# Designing a minibinder against a Rhodobacterales sulfotransferase

An extended stretch of protein backbone offers hydrogen bonds that need partners in the right register, while charged side chains nearby need compensation if they lose their water. This site, on a sulfotransferase family protein from Rhodobacterales, presents both problems to a 76-residue minibinder. Every structure and effect described here is computed, and none is measured.

Target sequence: MSLRVINLGLPKTGTTTLARALKMAGFRVADHRVRAKQTDVARLHGEFVADLLYRGYFETGDPGAHFADFNALTELSLLRGGKSLWPQMDFALIDAIRRYHPKVLFLGSRRDSWDVSQSMLAWSDLGMDRLPASDIPGLPEGYGETTKERMQWIDGHYAHLTAMFSGDAAYLEFDVKNPGAQAAVGAHLGVDLPWWGRANANPNRGKLA

Starting binder: ETDYYQLEAYNYERKRERSVIAYLEDNEIKLKYDGKNLPVKNMLEDEIEFIIDALEKEFDKEFEEEEKEKIREFLR

Predicted complex (target, then binder):
């Protein structure tokens, strides 16, 4: 199938809510990682969306080449195991997606930048070391240690998306906490969204018993 | 000390927030109610499935159906 929906939002911006909402609306969604239950293509099991996008792009020109069983992608980036891949920040990759999937629509999930920053601090086992220790588009290694730096980077991403899609109806930015988000996303995609929820997952370390 | 996730969910139909603590013990998911929020029984099935999806994503794990049913029983 062809890609129909791609979310360009950052991690911790409601990508799990969006993935579930799209799944309940009948989309075949890949969210960060392809799970074995989602496809019979064994070579895809456990593969990250970020890796598959770049593999498709460099192997064939089409970033979507490995996503025949999916029509929606909701969390694109990968920051783990020495990898730092950020397809949602890569114009050339996004442009290639549009050339090969001309009916694709884009979303930009976001939250208040301070809240996103706090959620990113708690990302992973301890959260705090991965951003400054990694070379990320717009956040060079050694930056991202302060709330100010993280918020500048977050705001910069959505400012970049706004400029990239200026005057282009293919893109909708939304906040999952906004009461109108469900209706706005549904209208943008031309579908009824029968489900909408909100959750935050915050990693911590402490005593439990 | 243990690494854990605090899951916070807002139910748009009931206009309430829930909080659940989740962690792994011997590669098995364990759940505990956060004492800071008022627990409310009878979580909607769609909310429960959302929590399961969120847990699978955060722990990078595909749960067996038996383990999913344990999660459902805890949240109901």
């Amino acid at each position: 199938m062809s890609l129909r929906v791609i979310n360009l939002g950052l991690p911790k911006t409601g990508t799990t809510t969006l993935a579930r909402a799209l799944k309940m609306a009948g989309f075949r969604v890949a969210d960060h990682r392809v799970r074995a239950k989602q496809t019979d293509v064994a070579r895809l099991h456990g593969e990250f969306v970020a890796d598959l996008l770049y593999r498709g792009y460099f192997e064939t020109g089409d970033p979507g080449a490995h996503f025949a069983d999916f029509n929606a992608l909701t969390e694109l980036s990968l920051l783990r195991g020495g990898k730092s891949l950020w397809p949602q920040m890569d114009f050339a990759l996004i442009d290639a997606i549009r050339r090969y999937h001309p009916k694709v629509l884009f979303l930009g999930s976001r939250r208040d930048s301070w809240d996103v920053s706090q959620s990113m601090l708690a990302w992973s086992d301890l959260g705090m070391d991965r951003l400054p220790a990694s070379d990320i588009p717009g956040l060079p290694e050694g930056y991202g240690e302060t709330t100010k730096e993280r918020m500048q980077w977050i705001d910069g991403h959505y400012a970049h998306l706004t400029a990239m899609f200026s005057g282009d109806a293919a893109y909708l930015e939304f906040d999952v906490k906004n009461p109108g988000a469900q209706a706005a996303v549904g209208a943008h995609l031309g579908v009824d969204l029968p489900w909408w929820g909100r959750a935050n997952a915050n990693p911590n370390r402490g005593k439990l018993a | 000390e243990t690494d854990y996730y605090q899951l916070e969910a807002y139910n748009y139909e009931r206009k309430r927030e829930r909080s659940v603590i989740a962690y792994l013990e011997d590669n098995e998911i364990k759940l505990k109610y956060d004492g800071k929020n008022l627990p409310v029984k009878n979580m909607l099935e769609d909310e429960i499935e959302f929590i399961i999806d969120a847990l699978e994503k955060e722990f990078d794990k595909e749960f067996e159906e038996e383990e999913k049913e344990k999660i459902r029983e805890f949240l109901r």

The binder's first strand pairs with the target's strand around Asn200 to Gly206, while its first helix faces target Thr16, Arg20 and Trp195. Each round alters the reference, meaning the best design so far. Changed residues always belong to the binder.

## Round 1: A9F, F50Y, K57N

Ala9, in the first strand, has no lasting target contact. In the first helix, Phe50 nestles among target Thr16, Thr17, Arg20, Trp195, Arg198 and Ala199. Lys57 hydrogen-bonds to target Thr15 and Thr16 and forms salt bridges with Asp31 and Glu75.

The predictions flag this trio for a possible large affinity loss, and the reference stays. The variant cannot be placed reliably on the target. Burying a hydroxyl at position 50 or removing the charge at 57 could be costly, but neither is separated from the added bulk at 9.

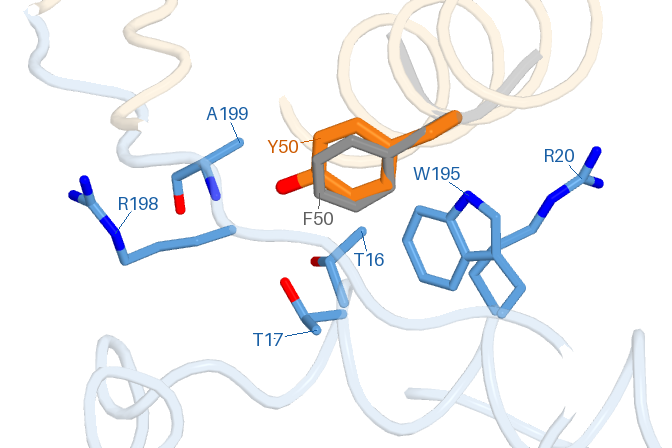
F50Y, laid onto the earlier pose, with the old side chain gray, the new one orange, and target Thr16, Thr17, Arg20, Trp195, Arg198 and Ala199 blue. These views use one predicted model apiece and draw its polar contacts as dashes; the discussion ignores those that don't recur across predictions.

## Round 2: L7I, E13N

Leu7, in the first strand, rests against target Ala201. Glu13, in the following loop, holds no regular contact.

If we introduce both changes, we see much tighter predicted binding, and this becomes the reference. Ile7 keeps the Ala201 contact, while Asn13 and binder Tyr12 gain hydrogen bonds to the backbone of target Trp196. Branched isoleucine favors strands and asparagine may secure the loop, so either could contribute.

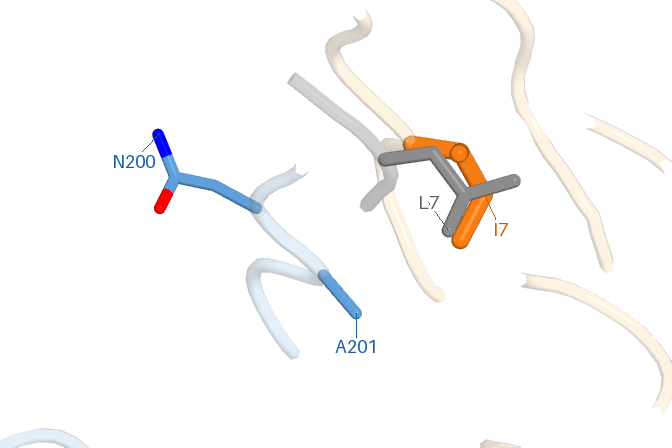
L7I beside target Asn200 and Ala201.

## Round 3: D3L, A54V, K70E

Asp3, in the first strand, forms a salt bridge with target Arg205. Ala54, in the first helix, grazes target Thr16 and Ala199, and Lys70, in the second, has no persistent contact.

Per the model, binding moves sharply upward, and all three changes join the reference. Leu3 lies against target Leu126 and Arg205, Val54 also brushes Ala201, and Glu70 makes no lasting contact. Nonpolar packing may repay more than an exposed salt bridge did, although the changes are not tested separately.

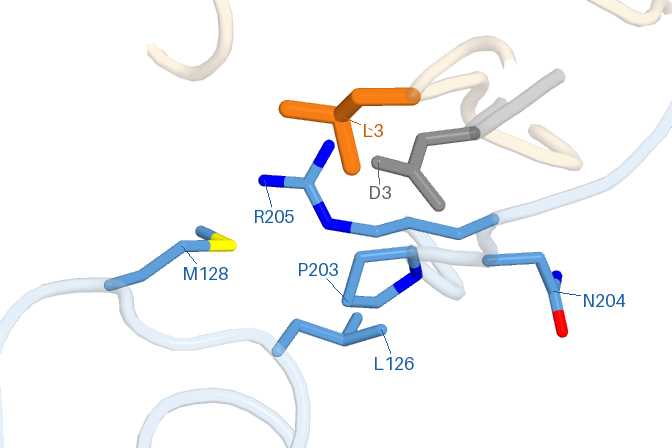
D3L among target Leu126, Met128, Pro203, Asn204 and Arg205.

## Round 4: Q6N, E8T

Strand residues Gln6 and Glu8 pair through their backbones with target Asn202 and Asn200, respectively.

In this binder, the pair leaves predicted binding essentially unaltered, so neither is kept. Both backbone pairings survive, probably because they depend little on these side chains.

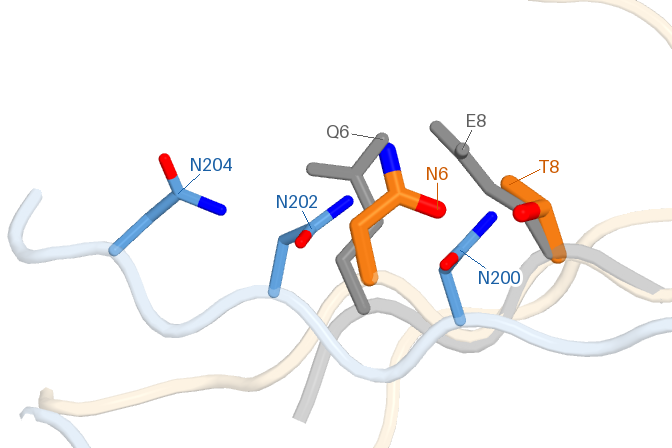
Q6N and E8T with target Asn200, Asn202 and Asn204.

## Round 5: T2I, Q6N, I29V

Thr2, near the start of the strand, pairs with the backbone of target Gly206 and touches Leu208. Gln6 pairs with target Asn202, while Ile29, in the third strand, has no regular contact.

The computed outcome is no real change in binding, and the reference stands. Ile2 and Asn6 reproduce the old contacts and Val29 adds none, suggesting that a greasier side chain beside target Leu208 offers little.

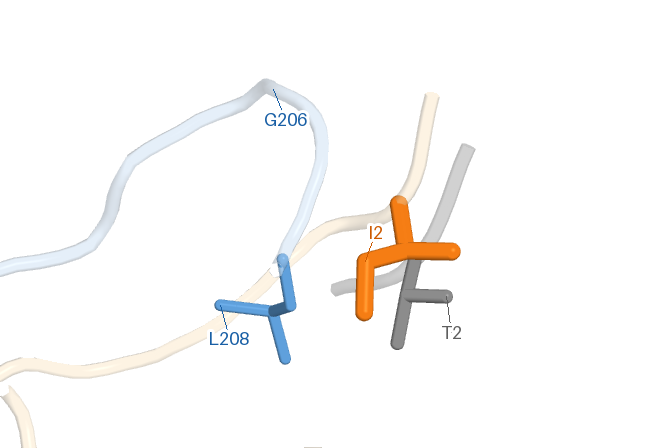
T2I next to target Gly206 and Leu208.

## Round 6: Q6N, D26N, K32I

Gln6 pairs with target Asn202, and loop residue Asp26 has no lasting contact. Lys32, in the third strand, skims target Leu208 and Ala209.

This set is flagged as probably neutral for predicted affinity and is not adopted. Asn6 keeps its pairing, Asn26 finds no partner and Ile32 only brushes Leu208. The removed charges seem too peripheral to matter much.

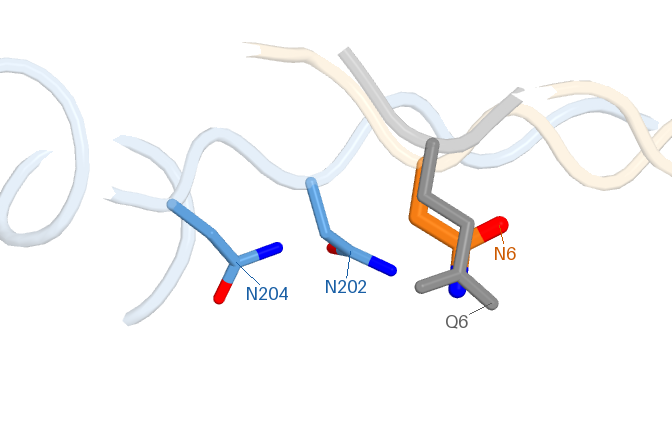
Q6N near target Asn202 and Asn204.

## Round 7: T2I, I51A

Thr2 contacts target Gly206 and Leu208. Ile51, in the first helix, makes no sustained target contact.

With these changes, we see much looser predicted binding, and the reference is retained. Ile2 keeps its contacts, but binder Leu3, Ile7 and Tyr10 lose theirs with target Arg205, Ala201 and Arg198, respectively. Since round 5 tolerates T2I, suspicion falls on I51A, which may hollow out the binder's core and unsettle the strand.

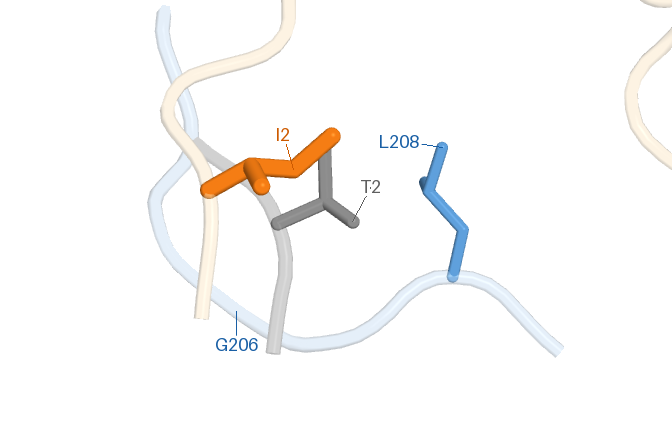
T2I alongside target Gly206 and Leu208.

## Round 8: Q6N, A9I, N13Q

Gln6 pairs with target Asn202, and Ala9 lightly touches Arg198 and Ala199. In the current reference, Asn13 hydrogen-bonds to the backbone of target Pro194.

Modelled binding moves neither up nor down appreciably, so nothing carries forward. Asn6 stays paired, Ile9 meets target Ala199, and Gln13 trades the hydrogen bond for packing against Trp195. Either that bond is dispensable or the new packing offsets its loss.

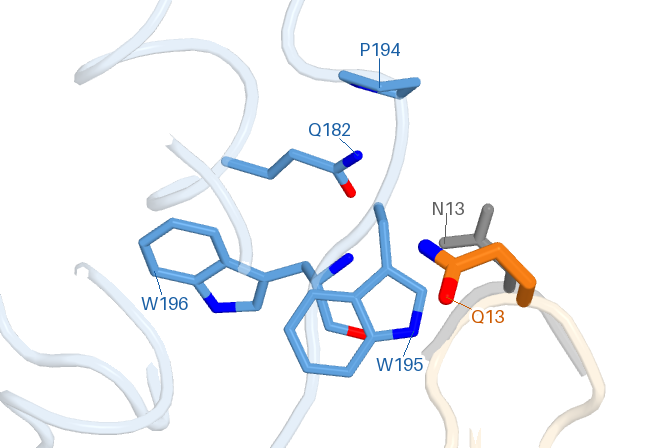
N13Q with target Gln182, Pro194, Trp195 and Trp196.

## Round 9: T2I, E8T, I51A

Thr2 and Glu8 pair with target Gly206 and Asn200, while helical Ile51 has no regular target partner.

Together, the changes greatly reduce predicted binding and are discarded. Positions 2 and 8 stay paired, but binder Tyr10 and Tyr12 lose their backbone bonds to target Arg198 and Trp196. The resemblance to round 7 suggests again that Ile51 supports the strand from within.

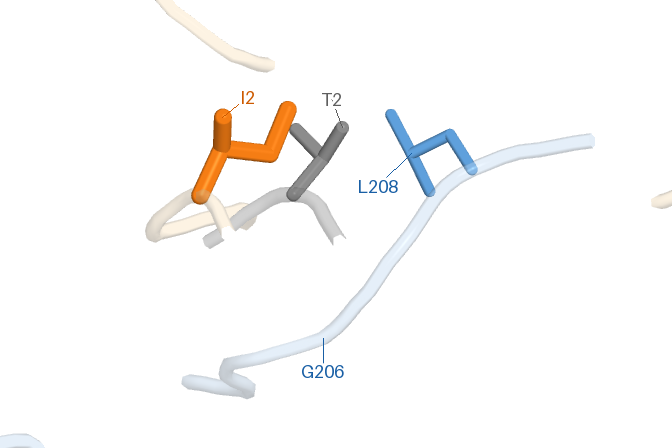
T2I against target Gly206 and Leu208.

## Round 10: E8T, R16K, P39T

Glu8 pairs with target Asn200. Neither Arg16, in the second strand, nor Pro39, in a loop, maintains a target contact.

The computed outcome is a decline in binding, so the reference holds. Thr8 stays paired, but binder Asn13 loses its bond to target Pro194. The contacts do not clearly explain the decline. Round 4 tolerates E8T, so an indirect effect of R16K or P39T is plausible.

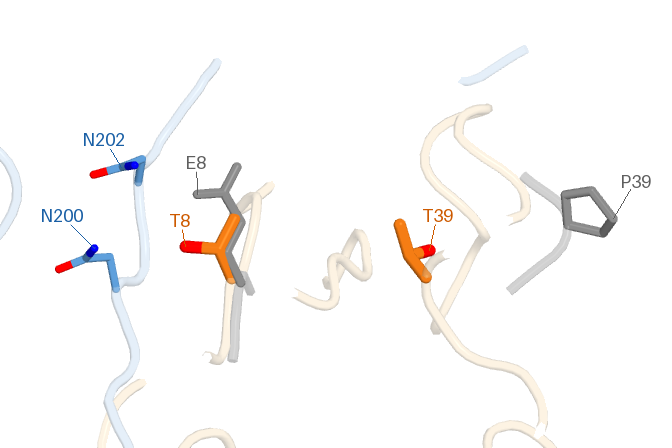
E8T and P39T, shown with target Asn200 and Asn202.

## Round 11: T2I, E8T

Thr2 pairs with target Gly206 and touches Leu208, and Glu8 pairs with Asn200.

The predictions flag little or no effect on affinity, and the reference remains. Both new residues keep those contacts. This variant differs from round 9 only in retaining Ile51, which ties that large predicted loss to I51A.

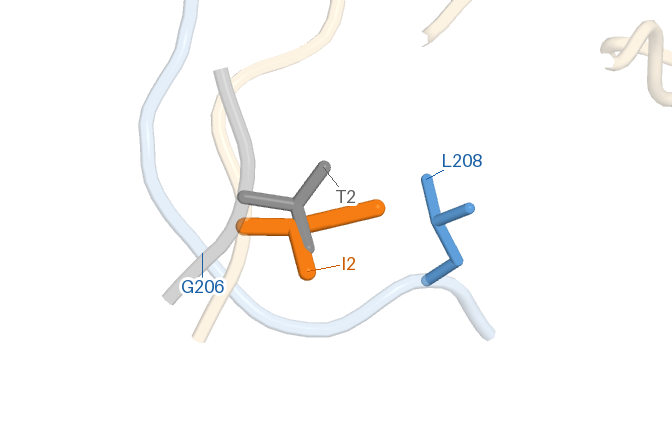
T2I by target Gly206 and Leu208.

## Round 12: T2I, Q6N

Thr2 and Gln6 make backbone bonds to target Gly206 and Asn202.

If we introduce this pair, predicted binding holds steady, and the reference is unchanged. The contacts persist, as we would expect where the main chain does most of the work.

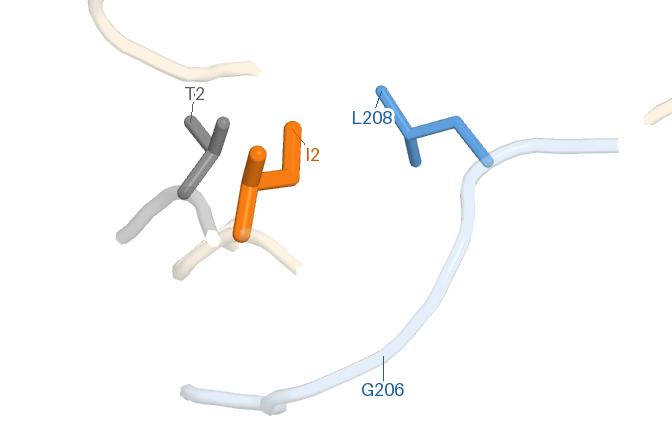
T2I facing target Gly206 and Leu208.

## Round 13: I7R, E8I, E58A

Ile7 rests against target Ala201, and Glu8 pairs with Asn200. Glu58, in the first helix, also touches Ala201 and forms a salt bridge with target Lys12.

Per the model, binding falls steeply, and the changes are dropped. No dependable bound arrangement emerges. Adding a positive charge at a nonpolar contact while removing Lys12's partner is a plausible cause, though no single change can be blamed.

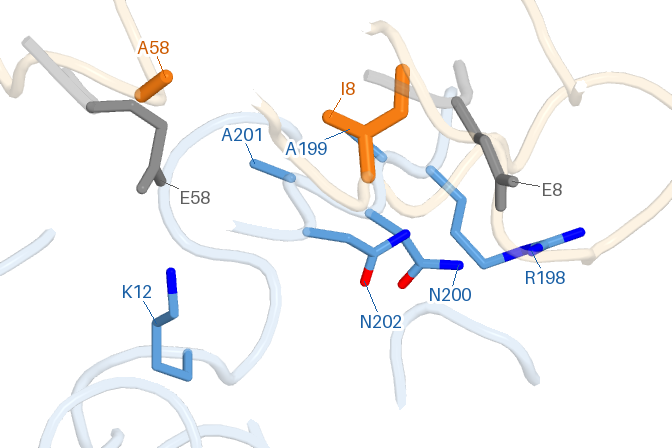
E8I and E58A, laid onto the earlier pose, with target Lys12 and the stretch from Arg198 to Asn202.

## Round 14: Q6N, D46A

Gln6 pairs with target Asn202. Asp46, in the first helix, lies against target Trp195 and hydrogen-bonds to it.

In this binder, the pair reduces predicted binding and is not kept. Ala46 touches target Met24 and Trp195 but loses the hydrogen bond, and binder Asn13 lets go of target Pro194. Because Q6N is repeatedly tolerated, D46A is the likelier cause. Still, the same Trp195 bond vanishes in round 6 without evident cost, so it may not be the whole explanation.

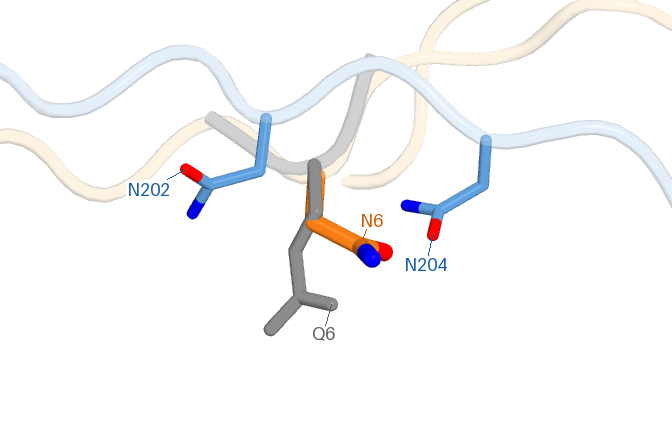
Q6N beside target Asn202 and Asn204.

## Round 15: T2A, Y10F, D53S

Thr2 contacts target Gly206 and Leu208, while strand residue Tyr10 pairs with and leans against Arg198. Asp53, in the first helix, forms a salt bridge with target Arg20.

The predicted outcome is weaker binding, and the reference stays. Ala2 and Phe10 preserve their contacts, but Ser53 only grazes target Thr16 and Arg20, and binder Tyr12 loses its hold on target Arg198. The missing salt bridge is a likely contributor, though it is not isolated.

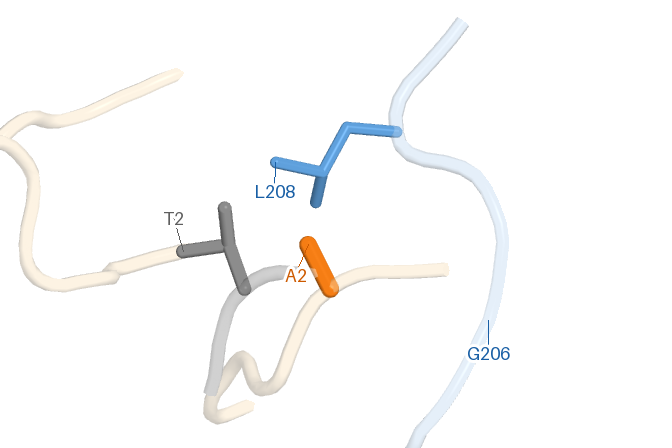
T2A with target Gly206 and Leu208.

## What this target wants

The best design overall comes from round 3 and carries D3L, L7I, E13N, A54V and K70E. It is predicted to bind far better than the start, with a confidently modelled interface.

Final binder: ETLYYQIEAYNYNRKRERSVIAYLEDNEIKLKYDGKNLPVKNMLEDEIEFIIDVLEKEFDKEFEEEEKEEIREFLR

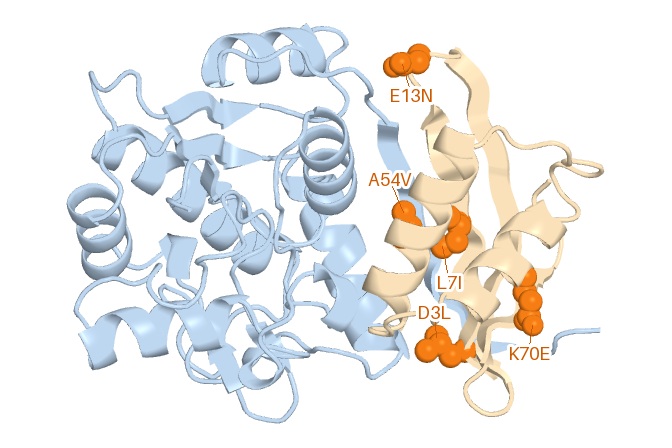
The final complex, with the target pale blue, the binder pale orange and side chains that differ from the start as orange spheres.

The predictions favor continuous backbone pairing from binder positions 2, 4, 6, 8, 10 and 12 along the target's Trp196 to Gly206. Positions 2, 6 and 8 tolerate the alternatives threonine or isoleucine, glutamine or asparagine, and glutamate or threonine, respectively. The preferred design has nonpolar Leu3 beside target Leu126, branched Ile7 against Ala201, and a neutral amide at position 13, although these arrived in combinations.

On the helix, the predictions favor keeping aromatic Phe50 against target Trp195 and its neighbors, with polar Asp46 nearby. They also favor complementary charges: binder Asp53 for target Arg20, Lys57 for Asp31 and Glu75, and Glu58 for Lys12. Loop residue Asp60 likewise meets target Arg33 and Arg80, but is never varied.

The clearest thing to avoid is shrinking Ile51 to alanine, even though it makes no lasting target contact. Grouped changes also argue for caution in removing the helix's charges, putting arginine at position 7, or altering binder Arg16 and Pro39.